# Side-chain replacements in a nanobody against a homeodomain-only protein-like target

The target is a homeodomain-only protein-like sequence from Palaeoptera, possibly one domain of a longer protein. Its site consists of an extended strand beside a helical surface. All structures and binding outcomes here are computational estimates, and none has been measured.

Target sequence: MSSSSGSIQSMSPPNMSPQRNVIQITAEQWDALEAQFAKVKNPHPTDLVLLAAEIGLDESDVQAWYTQRIAAWRRSQGLTPYSGRVD

Starting nanobody (VHH): QVQLQESGGGLVAAGGSLRLSCAASGNVSSDYAYGWYRQAPGKERELVASISSGGSTNYADSVKGRFTISRDNAKNTVYLAMASLKPEDTAVYYCAAGLSLDDPRTRRYFRVARYWGQGTQVTVSS

Predicted structure:
């Protein structure tokens, strides 16, 4: 019996709150990132620095975004999401 | 290319409960995060609750302990269970969705609210 009630009580917010830095991207910033990604899957680091400056995001955030965006794209193509860099 | 349809709004007495639903259709991605926003007359639209692609949730302080967001990935549907409703919860409630990207290596979670539903009215009477 103790089934549903006990399990449900463990649904207090999971240990997620302190685990991640949530980065809210505006639609304009996200559109710019996606537009560049549509052109180049593995852009040169200098291009990412320029893009970050242009749209007002930290360079490291843009780099992290691209890394995960490539992984998501590879999952949709049936490839390994964490393959090494591809030029 | 993604469409969101809210339902479950209506008139309810103070202290009552409602459950809102948001059905997503079209080219929905498993990487979407969802959020519920609300806008009362003469006020700015505000985030009420959000749920990541991985299921982690976040709530506005004004609704913590009273509202619960959840998702059913098989049905591409997001819910907002609202309890202990107050007249100040009266608003049009909007479902929003957009891509999210989780970077566990640097503990970053990116999200955007790109698609929006038409809204559903919730009215709480005294």
């Amino acid at each position: 019996m103790s089934s549903s009630s006990g399990s449900i009580q463990s649904m207090s917010p999971p240990n997620m709150s302190p685990q991640r830095n949530v980065i809210q991207i505006t639609a304009e910033q996200w559109d710019a990132l996606e537009a560049q990604f549509a052109k180049v899957k593995n852009p040169h680091p200098t291009d990412l620095v320029l893009l970050a400056a242009e749209i007002g995001l930290d360079e490291s955030d843009v780099q992290a975004w691209y890394t995960q965006r490539i992984a998501a794209w590879r999952r949709s193509q049936g490839l390994t999401p964490y393959s090494g860099r591809v030029d | 290319q993604v469409q969101l349809q809210e339902s479950g709004g209506g008139l309810v007495a103070a202290g009552g409960s409602l459950r809102l639903s948001c059905a997503a259709s079209g080219n929905v991605s498993s990487d979407y995060a969802y959020g519920w926003y609300r806008q009362a007359p003469g006020k700015e639209r505000e985030l009420v609750a959000s749920i990541s692609s991985g299921g982690s949730t976040n709530y506005a302080d004004s609704v913590k302990g009273r509202f619960t967001i959840s998702r059913d990935n098989a049905k591409n549907t997001v819910y907002l269970a609202m309890a202990s409703l107050k007249p100040e919860d009266t608003a049009v409630y909007y479902c929003a969705a957009g891509l999210s990207l989780d970077d566990p290596r640097t503990r970053r979670y990116f999200r955007v609210a790109r698609y929006w539903g038409q809204g559903t009215q919730v009215t709480v009477s005294s």

Residues are numbered sequentially along each chain, not by an antibody scheme. The starting binder mainly uses CDR3, pairing its backbone with target N21, I23 and I25 and resting side chains on the helices around target W30 and W65. Each step makes replacements in the template, the best binder so far, and is compared with it.

## Step 1: L99->V and D103->E

In CDR3, L99 rests on target W30, while D103 packs against and hydrogen-bonds to target Q68. With both replaced, predicted affinity falls, and the template stays. The variant has no reliable pose. Shorter valine may not reach the ring, or longer glutamate may misplace its carboxylate.

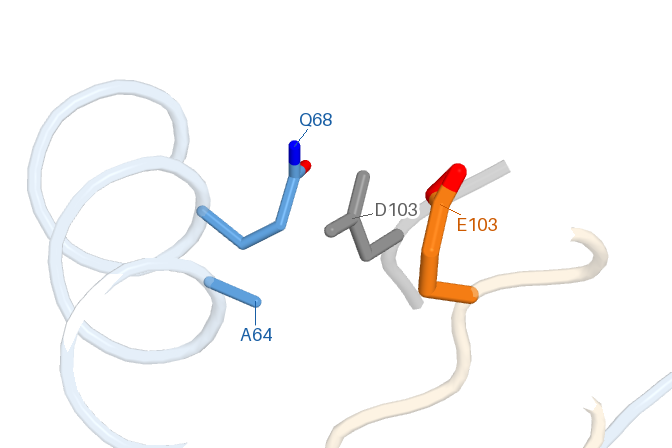
D103->E near target A64 and Q68, overlaid on the template pose, with the old side chain gray, the new one orange and target residues blue. Each close-up shows one of several predicted models, with close polar atoms joined by dashes; only those that persist from model to model count as bonds in the text.

## Step 2: L101->F and R107->P

CDR3 residue L101 lies against target W30, W65, Q68 and R69, and R107 makes a backbone hydrogen bond with target N21. The pair is predicted to be strongly deleterious and is dropped. No dependable pose emerges. Proline lacks an amide hydrogen and restricts the backbone, so it could disrupt strand pairing, although its effect is not isolated.

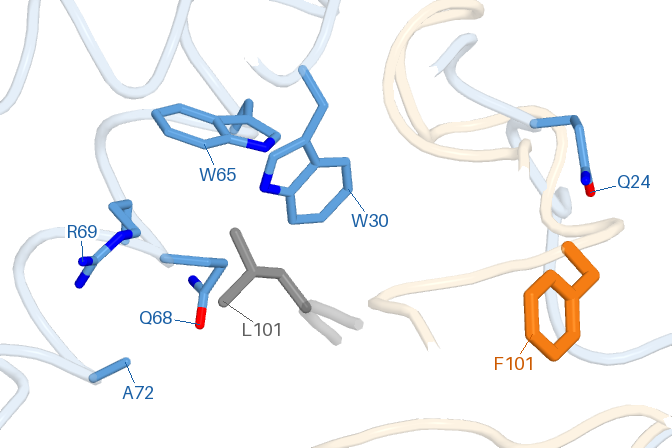
L101->F among target W30, W65, Q68 and R69, overlaid on the template pose.

## Step 3: R108->L and F110->Y

R108 touches target I23, S60 and A64, hydrogen-bonding to S60 and forming a salt bridge with D61. F110 sits among target I23, I25, W30, D61, A64 and W65. Computed binding goes down sharply, leaving the template unchanged. The pose is uncertain, but leucine cannot make arginine's polar bonds, and tyrosine would bring a hydroxyl into a largely nonpolar pocket.

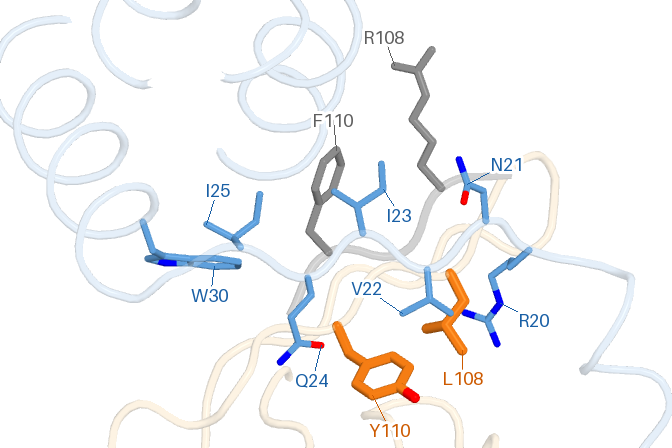
F110->Y and R108->L near target I23, I25 and W30, overlaid on the template pose.

## Step 4: R111->L and R114->K

R111 packs on target V22 and pairs its backbone with target I23 and I25, while R114 forms a salt bridge with target D31. Predicted affinity rises, and this variant becomes the template.

L111 keeps the contacts of R111, whereas K114 has no stable partner. Framework L47 now meets target Q24, and CDR2 residue N58 meets target V22. R108 trades target S60 for N21, and R107 loses its backbone bond. Leucine plausibly suits the nonpolar valine better, though the two replacements share the result.

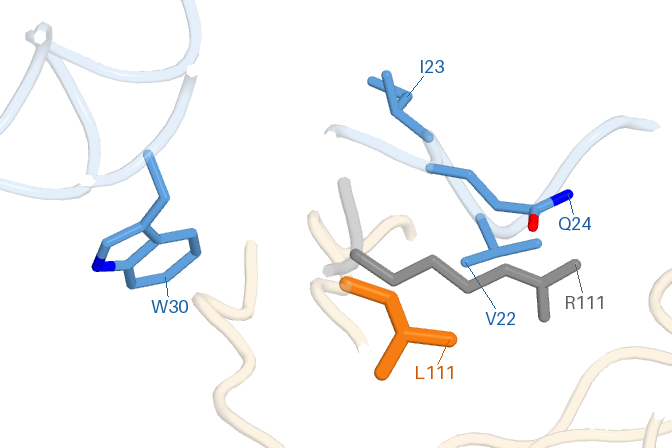
R111->L beside target V22, I23 and Q24.

## Step 5: S50->Y and T57->G

In CDR2, S50 grazes target V22, and T57 has a backbone hydrogen bond to target N21. The variant is predicted to bind much worse and is discarded. Y50 packs on target V22, but G57 loses contact, the pose shifts, and N58 and Y109 leave that valine. The ring may crowd its neighbours, or glycine may loosen the loop.

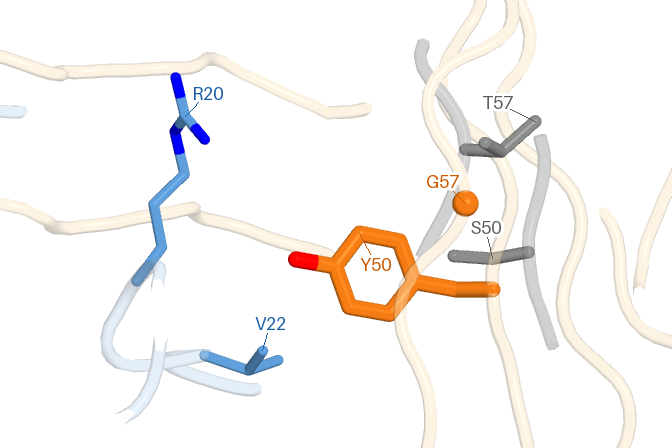
S50->Y and T57->G near target R20 and V22.

## Step 6: L99->I and Y109->W

L99 contacts target W30. Y109 pairs its backbone with target N21 and I23 and packs on N21 and V22. These replacements are expected to hurt greatly, so the template stands. The binder adopts a different pose, with I99 on target N21 and W109 only brushing target W30. Altered side-chain shape may make the original strand pairing hard to accommodate.

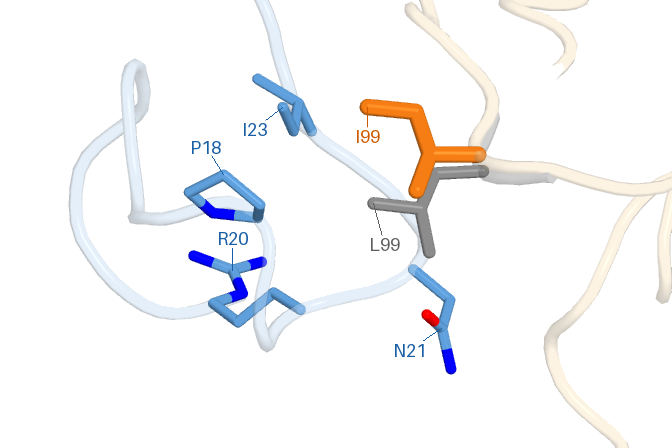
L99->I near target R20, N21 and I23, with the template overlaid on the new pose.

## Step 7: T57->N and R108->N

T57 bonds through its backbone to target N21. In this template, R108 hydrogen-bonds to the backbone of target R20 and packs on target N21 and I23. Predicted affinity falls, and neither replacement is kept. In a shifted pose, N108 bonds to target N21 and still touches I23, but N57 is disengaged and D103 loses its bond to target Q68. New contacts, including a salt bridge from D102 to target R20, apparently do not compensate.

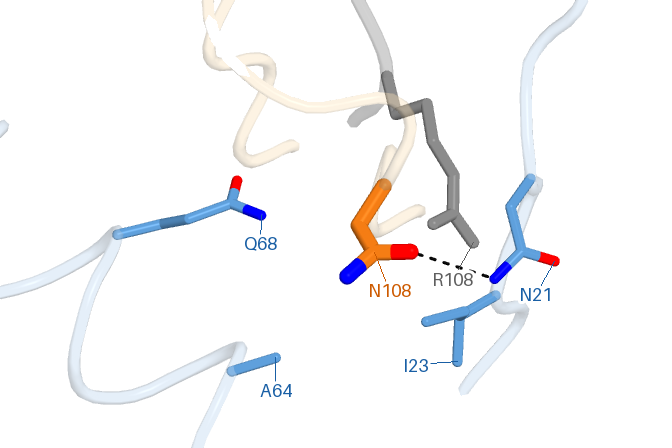
R108->N near target N21 and I23, with the template overlaid on the new pose.

## Step 8: N58->R and D103->N

N58 lies on target N21 and V22, and D103 hydrogen-bonds to target Q68. Computed binding drops steeply, and the template is retained. The variant cannot be placed with confidence. Both replacements make the binder more positive, which may be unfavorable near target R20.

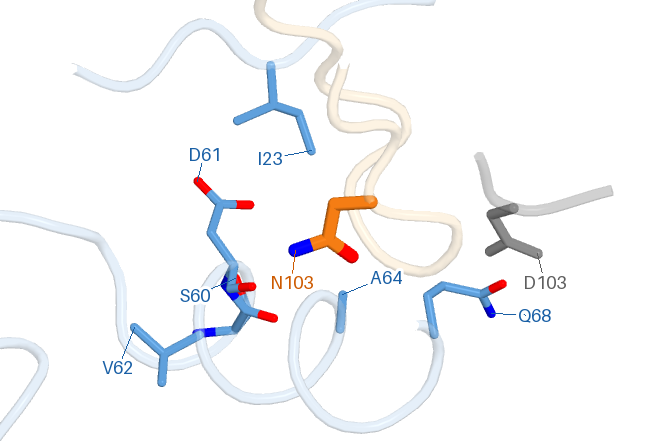
D103->N near target A64 and Q68, overlaid on the template pose.

## Step 9: N58->G and D103->N

Glycine now removes the N58 side chain from target N21 and V22, while asparagine again replaces D103 beside target Q68. This pair too is predicted to be strongly deleterious and is set aside. Again no reliable pose results. The shared D103->N is a suspect, but both variants also give up N58.

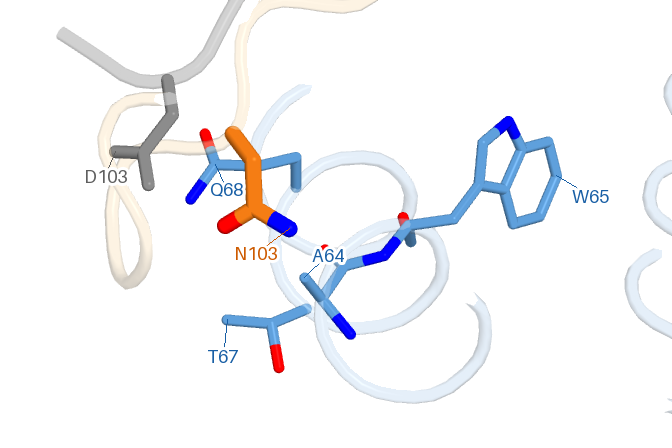
D103->N near target A64, T67 and Q68, overlaid on the template pose.

## Step 10: G54->T and D103->Q

G54 in CDR2 has no lasting target contact, while D103 packs on and bonds to target Q68. The variant is predicted to bind worse and is not adopted. The pose shifts, T54 finds no partner, and Q103 touches target Q68 without the hydrogen bond. A short, charged side chain may fit here better than a longer amide.

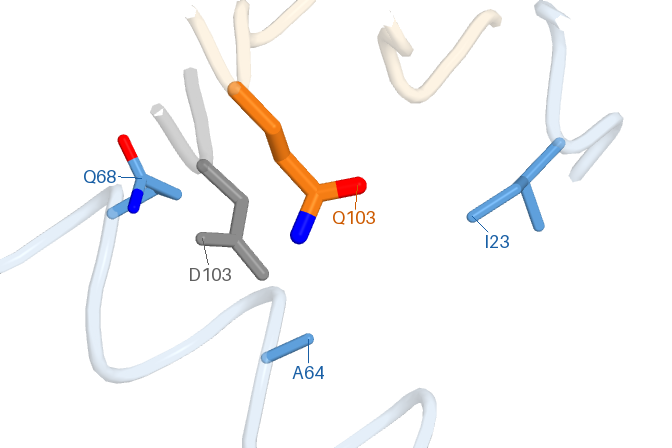
D103->Q near target A64 and Q68.

## Step 11: P104->A and K114->R

In CDR3, P104 only skims target Q68, and K114 has no consistent contact. Computed binding goes up, and both replacements enter the template.

R114 restores the salt bridge with target D31, perhaps because arginine reaches further than lysine. A104 makes no steady contact, but D102 gains a salt bridge with target R20 and a backbone bond to target Q68, while R108 and L111 each lose some packing. Removing proline may let the loop settle, so either change could contribute.

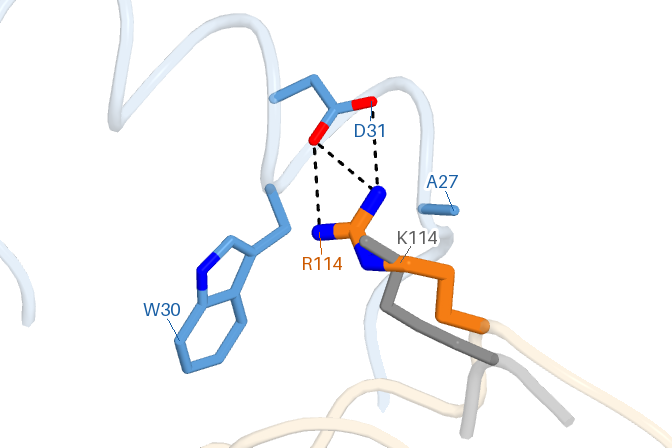
K114->R near target A27, W30 and D31.

## Step 12: L101->F and V112->S

L101 contacts target W30, W65, Q68 and R69, and V112 packs on target I25, A27 and W30. Together the replacements are predicted to be beneficial, giving a new template.

F101 keeps the same partners and may fill this aromatic patch more fully. S112 touches only target W30, while R114 gains packing on target A27 and T57 a backbone bond to target R20. Since phenylalanine is accommodated here, proline is the likelier cause of the loss in step 2.

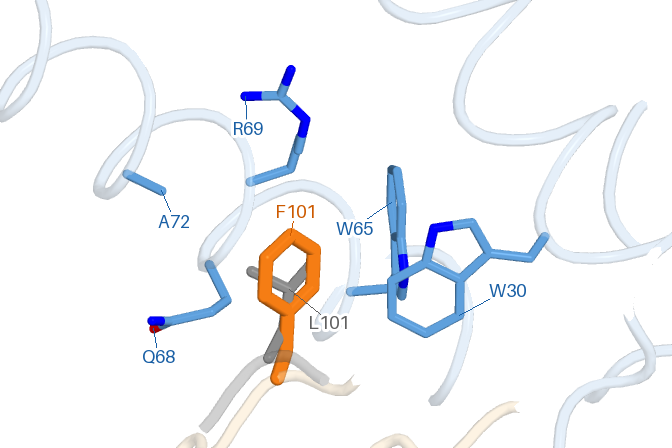
L101->F among target W30, W65, Q68 and R69.

## Step 13: L99->V and Y109->I

L99 rests on target W30. Y109 now packs on target R20 and V22, still pairing with N21 and I23. Predicted affinity falls a long way, and the template holds. Both new residues keep the same partners, S112 gains a bond to the target I25 backbone, and T57 loses its bond to target R20. These contacts do not explain so large a loss.

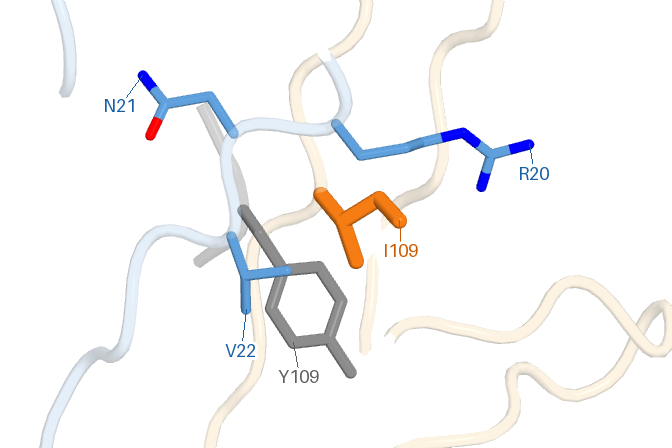
Y109->I beside target R20, N21 and V22.

## Step 14: D103->H and Y109->I

D103 packs on target Q68, and Y109 covers target R20 and V22. The combination is expected to hurt and is rejected. In a shifted pose, H103 disengages and I109 keeps its backbone bonds but leaves target V22. T106 gains contacts, while D102 loses its salt bridge and F110 leaves target I25. Isoleucine may cover the strand less well than tyrosine.

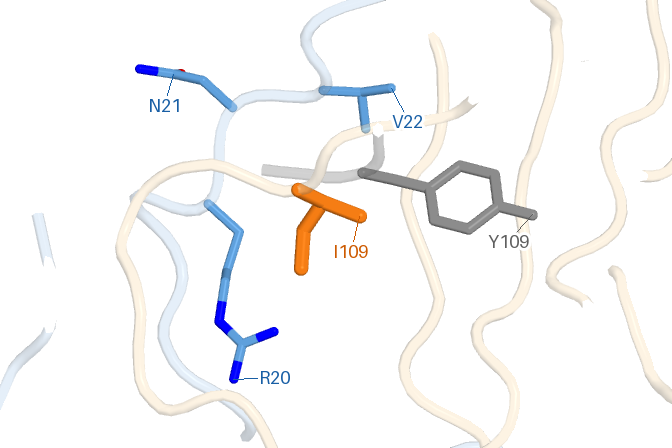
Y109->I near target R20, N21 and V22.

## Step 15: L99->V and D103->H

L99 and D103 pack on target W30 and Q68, respectively. Computed binding goes down markedly, so the template remains. V99 still meets target W30, and H103 touches target Q68 and A64, but the pose shifts and R108 leaves A64. Histidine may compete for that space, or valine may support the loop poorly.

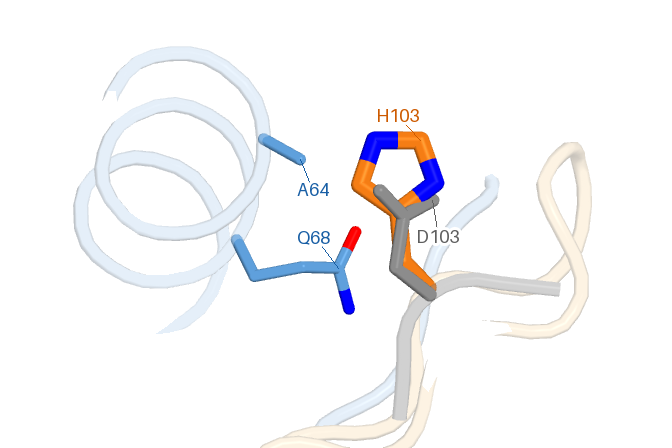
D103->H near target A64 and Q68, with the template overlaid on the new pose.

## Step 16: F101->L and L111->R

F101 occupies the patch around target W30 and W65, and L111 packs on target V22 while pairing with the strand. Restoring the starting residues is predicted to be highly deleterious, and the template is kept. L101 has the same partners, but R111 loses the V22 packing, and T57 and D102 lose their bonds to target R20. This suggests that at least one of F101 and L111 contributes substantially.

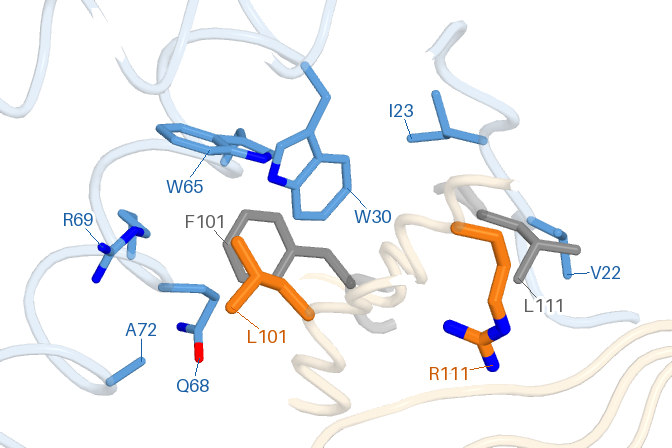
F101->L and L111->R near target V22, W30 and W65, with the template overlaid on the new pose.

## Step 17: D103->E and F110->W

D103 touches target Q68, and F110 fills the pocket between the target's strand and helices. The variant is predicted to bind far worse and is dropped. E103 stays on target Q68, but W110 and R108 both lose target A64, and R108 loses its bond to target S60. Framework Y37 gains a bond to target Q24. The pocket may be too tight for a ring larger than phenylalanine's.

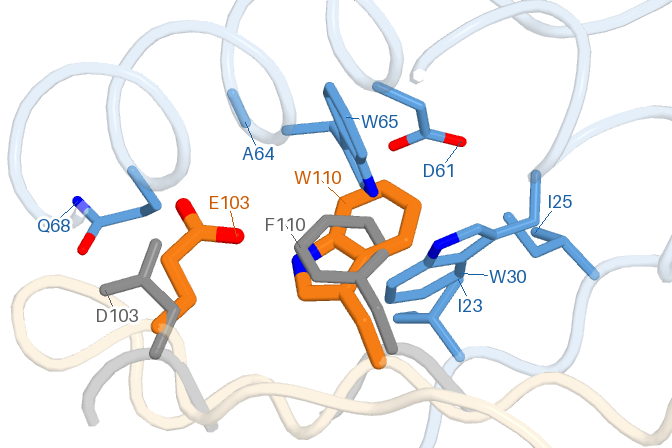
F110->W and D103->E among target I23, W30, A64, W65 and Q68.

## Step 18: Y109->I and S112->V

Y109 packs and pairs along the target strand, and S112 touches target W30. Predicted affinity falls sharply, with no change of template. V112 adds contact with target I25, but the pose shifts and I109 loses its backbone bonds, only grazing target N21 and V22. The extra packing seems a poor exchange for strand pairing.

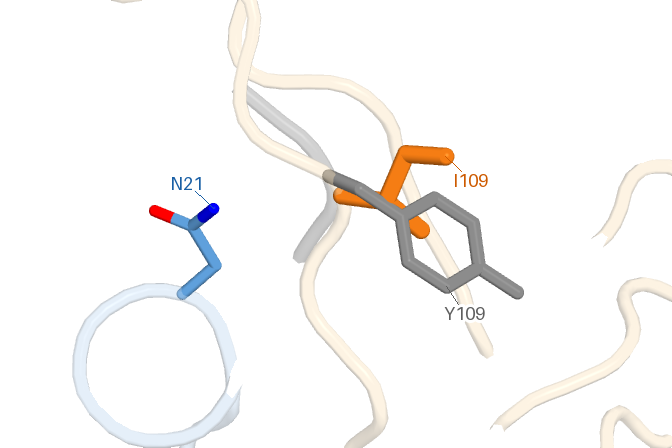
Y109->I beside target N21, with the template overlaid on the new pose.

## Step 19: Y109->S and S112->V

Serine replaces the Y109 ring over target R20 and V22, and valine again replaces S112 beside target W30. The pair is expected to hurt severely and is not kept. The binder takes a different pose, in which V112 packs on target I25 and W30 and S109 has no stable contact. The tyrosine may help hold the paired strands in register.

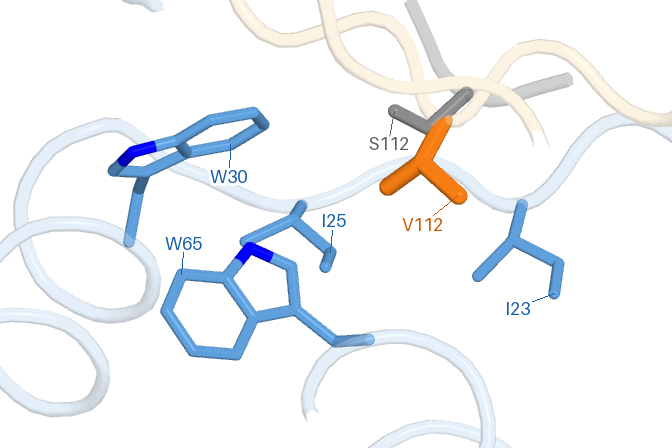
S112->V near target I25 and W30, with the template overlaid on the new pose.

## The resulting design

The best design is the template from step 12, carrying L101->F, P104->A, R111->L and V112->S. It is predicted to bind far better than the start, with moderate confidence in the modelled interface.

Final sequence: QVQLQESGGGLVAAGGSLRLSCAASGNVSSDYAYGWYRQAPGKERELVASISSGGSTNYADSVKGRFTISRDNAKNTVYLAMASLKPEDTAVYYCAAGLSFDDARTRRYFLSARYWGQGTQVTVSS

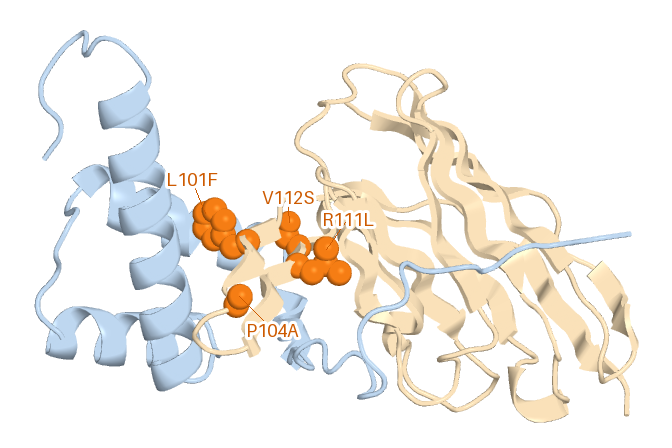
The final complex, with the target pale blue, the binder pale orange and side chains that differ from the start as orange spheres.

## What the target wants from a binder

The predictions favor a CDR3 that pairs through the backbones of R107, Y109 and L111 with target N21, I23 and I25. They favor tyrosine at binder position 109 over target R20 and V22, and leucine at 111 against V22. On the helices, the preferred residues are L99 against target W30, F101 across W30 and W65, and F110 in the pocket beside target I23, with small S112 and A104 nearby.

Charged binder residues border this core: D102 pairs with target R20, R108 with target D61 and R114 with target D31, while D103 rests on target Q68.

The predictions disfavor proline in the pairing strand, larger rings at 110, valine or isoleucine at 99, added bulk at 50, and the replacements tried for T57, N58, D103, R108 and Y109. Because every step changes two residues, each of these preferences is an inference from paired changes.